# Minibinder swaps against Archaeoglobus fulgidus riboflavin synthase

Target, riboflavin synthase from Archaeoglobus fulgidus: MKIGIADTTFSRINMGKIAIDELRKISSIPYERYTVPGIKDLPIAAKKLLEEKGCDIVITLGWVGGTQKDMLSYIVLSMGLVIVQLMTNKHVIDVTIHEDEAEDEKTLMMVAENRVREHVRNAVDLLVNPKRLQKLAGTGQRQGYPDVGPILK

Starting binder: SNHIPPPVMSALLSRLRAAIEEVRKLKRESGDVEFYSSLEQELKIMLEELAKVSEDAQALYDELFG

Computed backbone of the complex, before any changes:
Amino acid sequence: MKIGIADTTFSRINMGKIAIDELRKISSIPYERYTVPGIKDLPIAAKKLLEEKGCDIVITLGWVGGTQKDMLSYIVLSMGLVIVQLMTNKHVIDVTIHEDEAEDEKTLMMVAENRVREHVRNAVDLLVNPKRLQKLAGTGQRQGYPDVGPILK
Amino acid sequence: SNHIPPPVMSALLSRLRAAIEEVRKLKRESGDVEFYSSLEQELKIMLEELAKVSEDAQALYDELFG
Repeated sequence: MKIGIADTTFSRINMGKIAIDELRKISSIPYERYTVPGIKDLPIAAKKLLEEKGCDIVITLGWVGGTQKDMLSYIVLSMGLVIVQLMTNKHVIDVTIHEDEAEDEKTLMMVAENRVREHVRNAVDLLVNPKRLQKLAGTGQRQGYPDVGPILK
Repeated sequence: SNHIPPPVMSALLSRLRAAIEEVRKLKRESGDVEFYSSLEQELKIMLEELAKVSEDAQALYDELFG
């Protein structure tokens, strides 16, 4: 098995390094890293990792500004990632940090750190421990924020 | 296998057409040709990839970009 990690130079946080550090803590699954200039390049990077580099799952690590144009760019990215998954029949985990989801850079870094690490765990669980995901069903798991627990009633 | 079922392919192509048409409309209305041409190029690339495995995708590509 192999995990693909696609990240960008546009990102203001080295999320690829965070992902690799977390993967090494929780698994021996090898990885392939592919760094591209921006989020517009992530769909083809994911496809190459899945089809040409022997990856069984890909984590894309995107960074998106807070403007309306940035949101349109993210919608296009999201369409591209869906298409890649349907063409390859493999998961692509969209890990995206939006600049407008936090009030300051320290909080944004904490969100990014947690979201990346939690999604690395999700990628590993999808490959080798799907029973853990089943046990967590309905528990209100979050990435970047505290888990919210199950809805009562 | 890389097979996409025909109903799923039809839905993907319908959504791609709508997205390309909306981006072209926004390009005309806003005047920000560089930004919206970049978005259109991304959508074009997605359609090109689907065209490798779908005659219907190739036909849509030819209609919109041919």

All structures and binding outcomes here were computed, and none were measured.

## The N-terminal loop and helix 2

The binder variant I4F/E42Q was predicted to impair binding relative to the starting design, the initial reference. In the N-terminal loop, I4 had rested on target L86, and the larger F4 also reached M87. On helix 2, Q42 lay against target K40 and V76 just as the glutamate had. These contacts did not explain the loss.

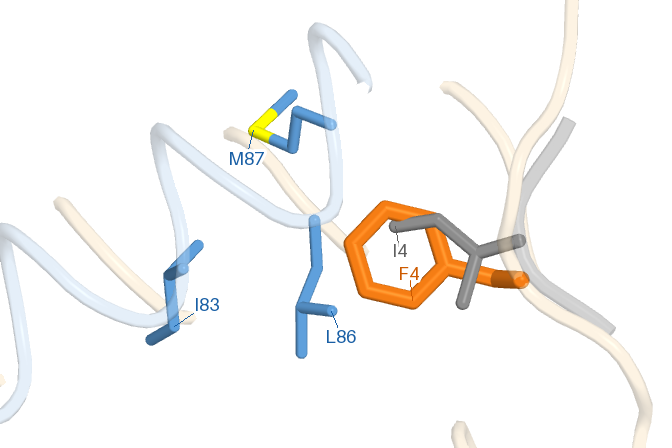
I4F beside target I83, L86 and M87, with the old side chain in gray, the new one in orange and target residues in blue. Here and below, any dashes link polar atoms that lie close in one sampled model; the description keeps to bonds found in a majority of the models.

With E42H/E49I, the modelled interaction got much weaker. E42 had touched target K40 and V76, while E49, further along helix 2, had formed a salt bridge with target K47 and leaned on M87. The variant could not be placed reliably on the target. Isoleucine cannot pair with a lysine's charge, a plausible cost, but the histidine may also have contributed.

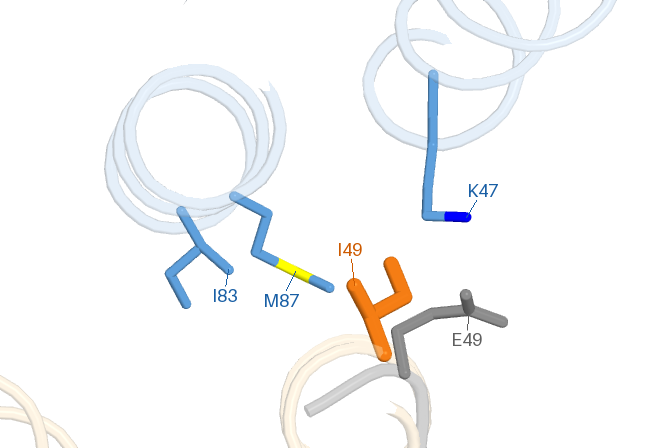
E49I with target K47, I83 and M87.

F35Y/E42Q was expected to reduce affinity sharply. On helix 2, Y35 kept the phenylalanine's contact with target K69 and added hydrogen bonds to the K69 backbone and to S73, while Q42 stayed on K40 and V76. The contacts gave no clear cause, although new hydrogen bonds need not repay the cost of stripping water from a hydroxyl.

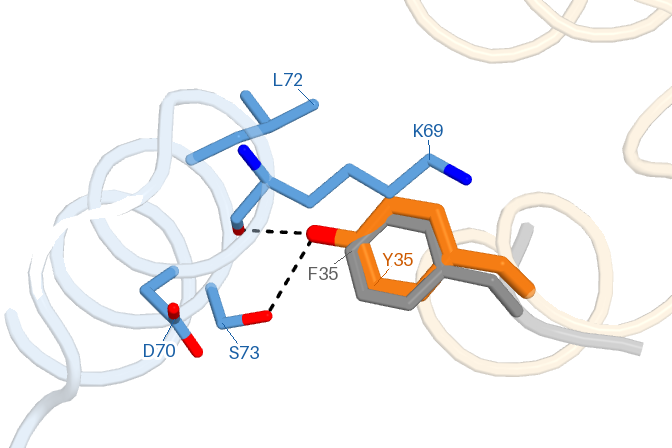
F35Y with target K69, D70, L72 and S73.

E42Q/M46Y was predicted to stabilize the complex greatly and became the reference. M46, midway along helix 2, had sat on a nonpolar patch formed by target V76, M79, G80 and I83. Y46 covered the same patch, extended to target P43 and hydrogen-bonded to the V76 backbone. Since glycine has no side chain, G80 probably left room for the ring. Q42 retained its partners and had appeared in two weaker variants, so the tyrosine was the likelier source of the gain, though it was not tested alone.

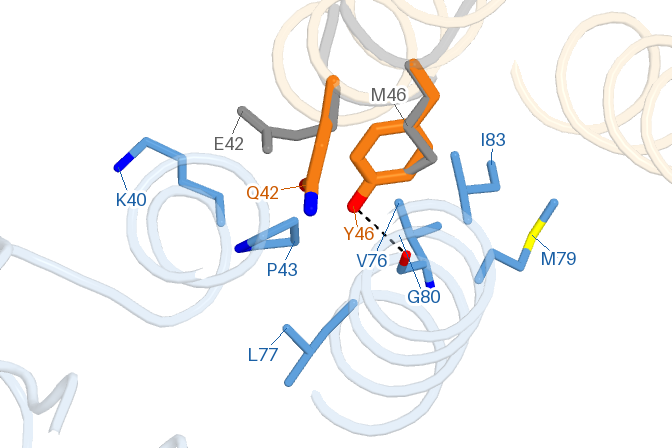
M46Y and E42Q with target K40, P43, V76, L77, M79, G80 and I83.

The swaps I4F/S38R were predicted to diminish binding. F4 touched target L86 and M87, as I4 now did, and position 38 on helix 2 had no lasting contact as either serine or arginine. Binder H3 gained a backbone hydrogen bond to target L86 and a contact with N89. However, the E49 salt bridge to target K47 disappeared, along with the contacts of binder L16 with target I83 and binder L50 with target M87. The bulkier F4 may have shifted how the binder sat.

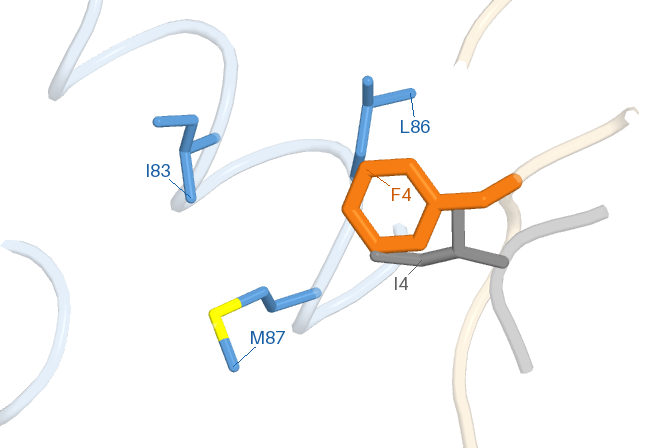
I4F with target I83, L86 and M87.

For I45G/Y46I, the prediction was a severely destabilized complex, and no dependable binding arrangement emerged. Binder I45 had only grazed target I44, but glycine tends to loosen a helix. Isoleucine at 46 also lacked the ring and hydroxyl that had engaged the patch around target V76. Either change could have been responsible.

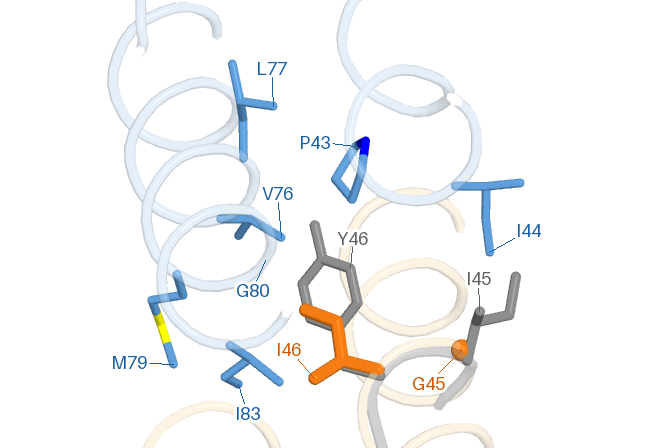
Y46I and I45G with target P43, I44, V76, L77, M79, G80 and I83.

## Helix 1 and the neighbouring helices

A19Q/Y61A was expected to enhance affinity, and both swaps were carried into a new reference. On helix 1, Q19 lay against target M79 as the alanine had, with a longer side chain to offer. Position 61 on helix 3 made no consistent target contact before or after. Binder D32 and Y36 both gained packing against target K69, which suggested a small adjustment in fit that could not be assigned to either swap.

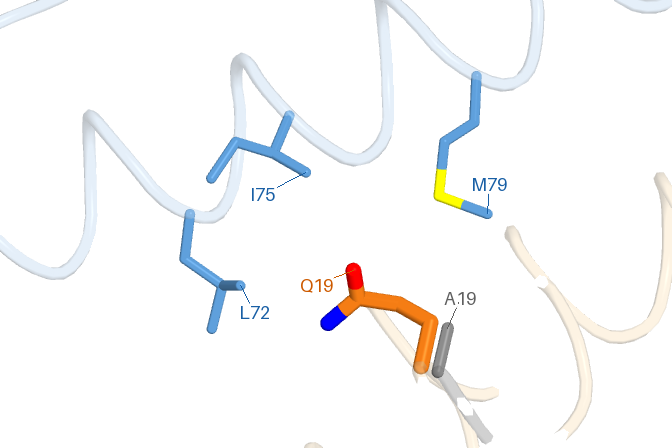
A19Q with target L72, I75 and M79.

The modelled interaction became far weaker with Q19A/Y46E. A19 still touched target M79. E46 contacted G80 and hydrogen-bonded to its backbone, but gave up the tyrosine's contacts with P43, V76, M79 and I83. Binder Y36 also left target L72. A carboxylate was probably a poor match for so nonpolar a surface.

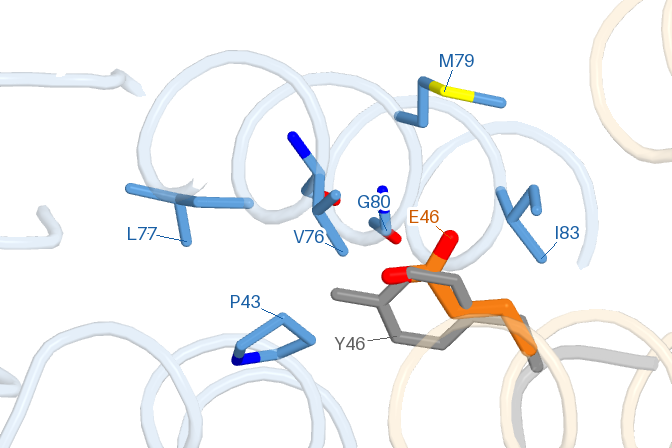
Y46E with target P43, V76, L77, M79, G80 and I83.

F35D/L50R was predicted to impair binding heavily. The swaps put charges at both ends of the binding face of helix 2, where F35 had lain against target K69 and L50 against I83 and M87. No trustworthy model of the complex resulted. Losing nonpolar packing at either end was a likely cause, and placing an acid near K69 was evidently not enough to compensate.

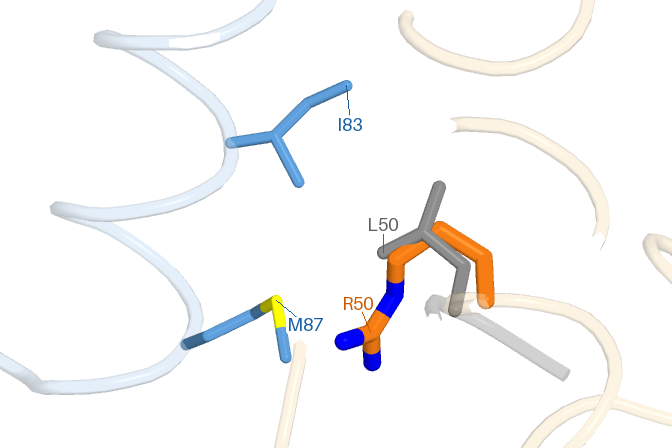
L50R with target I83 and M87.

A large drop in affinity was expected for L16R/F35Y, which also lacked a well-defined position on the target. L16 on helix 1 had packed against target M79, a greasy neighbour ill suited to arginine, and F35 had contacted K69. Y35 had now appeared in two much weaker variants, each time with another swap, so it was suspect without being isolated.

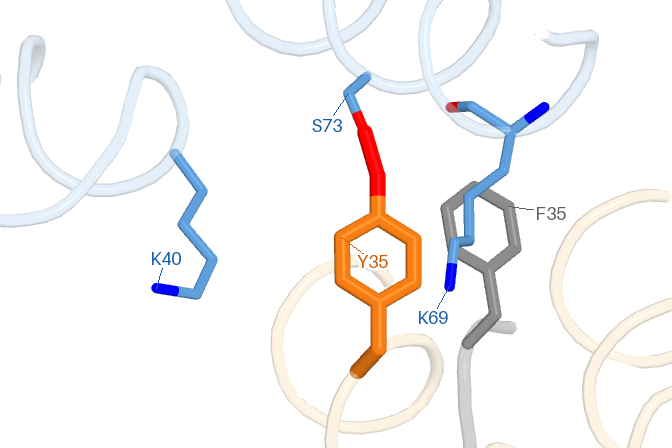
F35Y with target K40, K69 and S73.

Q19A/Y46F was predicted to destabilize the complex substantially. A19 remained on target M79, and F46 kept the tyrosine's packing against P43, V76, M79, G80 and I83. The hydrogen bond to the V76 backbone was gone, and binder L39 lost target L72. This suggested that the hydroxyl mattered beyond the ring itself, perhaps by fixing its orientation, although the return to A19 may have shared the blame.

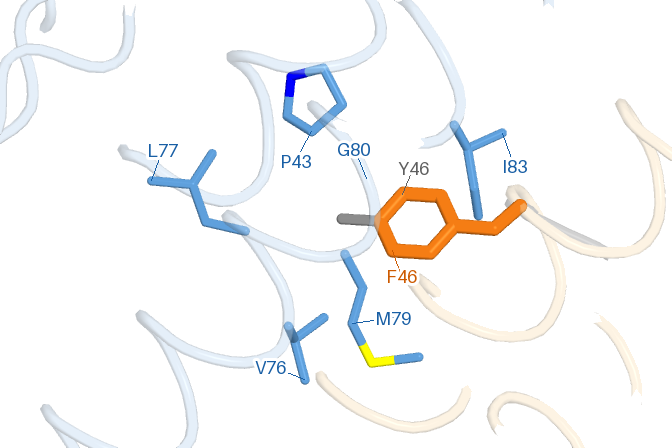
Y46F with target P43, V76, L77, M79, G80 and I83.

With Q42D/Y46N, predicted binding was greatly diminished. D42 formed a salt bridge with target K40 in place of the glutamine's packing on K40 and V76, and the short, polar N46 reached only I83. Binder L12 and V53 picked up target M79 and M87 respectively, while binder I4, Q19 and D32 lost packing on M87, M79 and K69. The new charge pair apparently could not make up for uncovering the central patch.

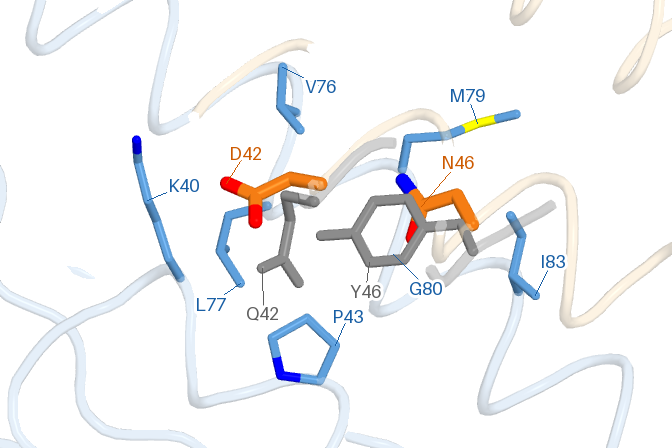
Y46N and Q42D with target K40, P43, V76, L77, M79, G80 and I83.

## The edges near target L86 and K69

V8A/L12A, both on helix 1, made the modelled interaction much weaker. A8 settled against target L86, which the valine had only brushed, but A12 lost the leucine's hold on that residue. Binder Y36 also came away from target K69. The smaller side chains probably covered L86 less well and may have loosened the binder's own helical packing.

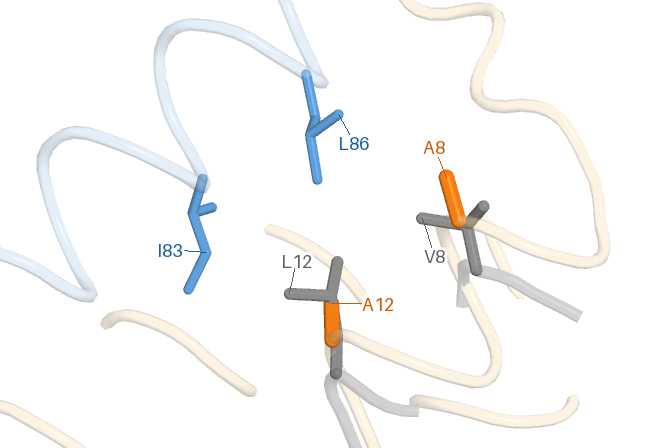
L12A and V8A with target I83 and L86.

I4V/R15P was expected to reduce affinity. The shorter V4 kept target M87 but lost L86, which binder V8 now contacted. Position 15 remained at the fringe of target M79, yet proline could have distorted helix 1, since it lacks the backbone NH that a helix uses for hydrogen bonding. At the far edge, binder D32 and Y36 no longer packed on target K69.

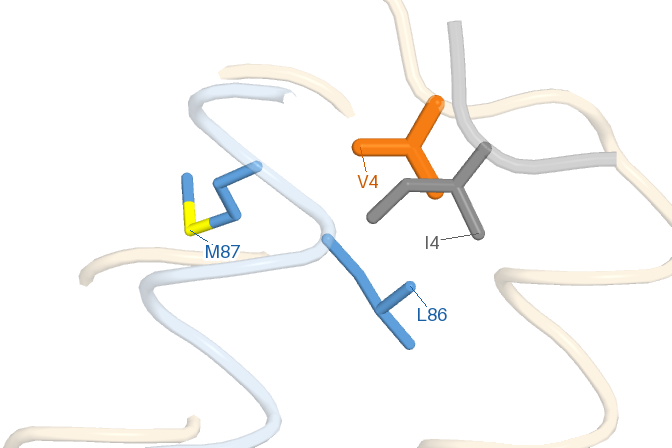
I4V with target L86 and M87.

The pair Q19I/D32K was predicted to impair binding severely. I19 kept target M79 and added L72. In the loop before helix 2, however, the salt bridge from D32 to target K69 gave way to a lysine close to that same positive charge. Binder I4, Y36 and L39 lost target M87, K69 and S73 respectively. Repulsion was the simplest explanation, leaving the merit of I19 unresolved.

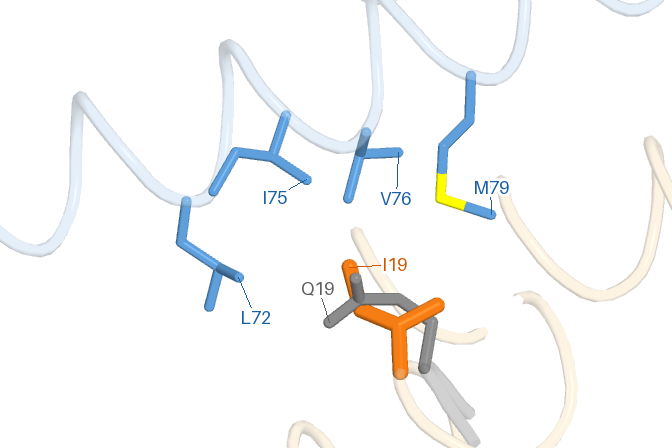
Q19I with target L72, I75, V76 and M79.

For F35A/Y36F on helix 2, the modelled interaction got weaker. A35 hardly reached target K69, whereas F36 preserved the tyrosine's contacts with K69 and L72. Binder N2 gained a hydrogen bond to the target T88 backbone. The loss probably reflected removal of the ring that had lain against the lysine, though the missing hydroxyl at 36 could also have mattered.

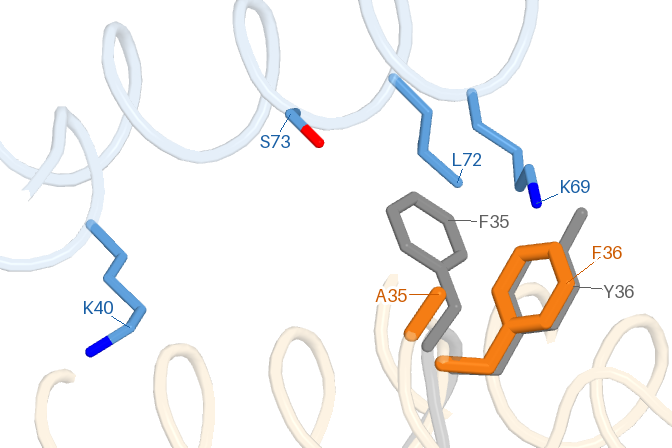
Y36F and F35A with target K40, K69, L72 and S73.

## What the target wants from a binder

The best design carried A19Q/E42Q/M46Y/Y61A. It had a confidently modelled interface and was predicted to bind far more strongly than the starting design.

Final binder: SNHIPPPVMSALLSRLRAQIEEVRKLKRESGDVEFYSSLEQQLKIYLEELAKVSEDAQALADELFG

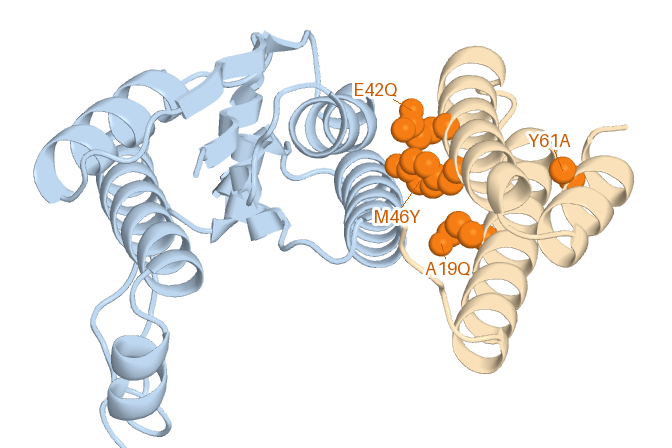
The whole final complex, with the target in pale blue, the binder in pale orange and side chains that differ from the start as orange spheres.

The predictions favored tyrosine at binder position 46, with its ring over target P43, V76, M79, G80 and I83 and a hydrogen bond to the V76 backbone. Around it, they favored nonpolar side chains: I4 and L12 on target L86, L16 on M79, and L50 on I83 and M87. Binder L39 and L43, never swapped, also covered target V76. Glutamines at 19 and 42 fitted beside target M79 and K40, though neither had a separately established benefit.

At the edges, the favored design kept binder D32 and E49 opposite target K69 and K47, with the aromatic F35 and Y36 against K69. Because every variant combined swaps, these preferences remained inferences. The predictions argued against replacing Y46, shrinking or charging the nonpolar contacts, placing a positive charge beside target K69, and putting glycine or proline into the contacting helices. Variants with F4 or Y35 also fared worse in the models, even when they added contacts.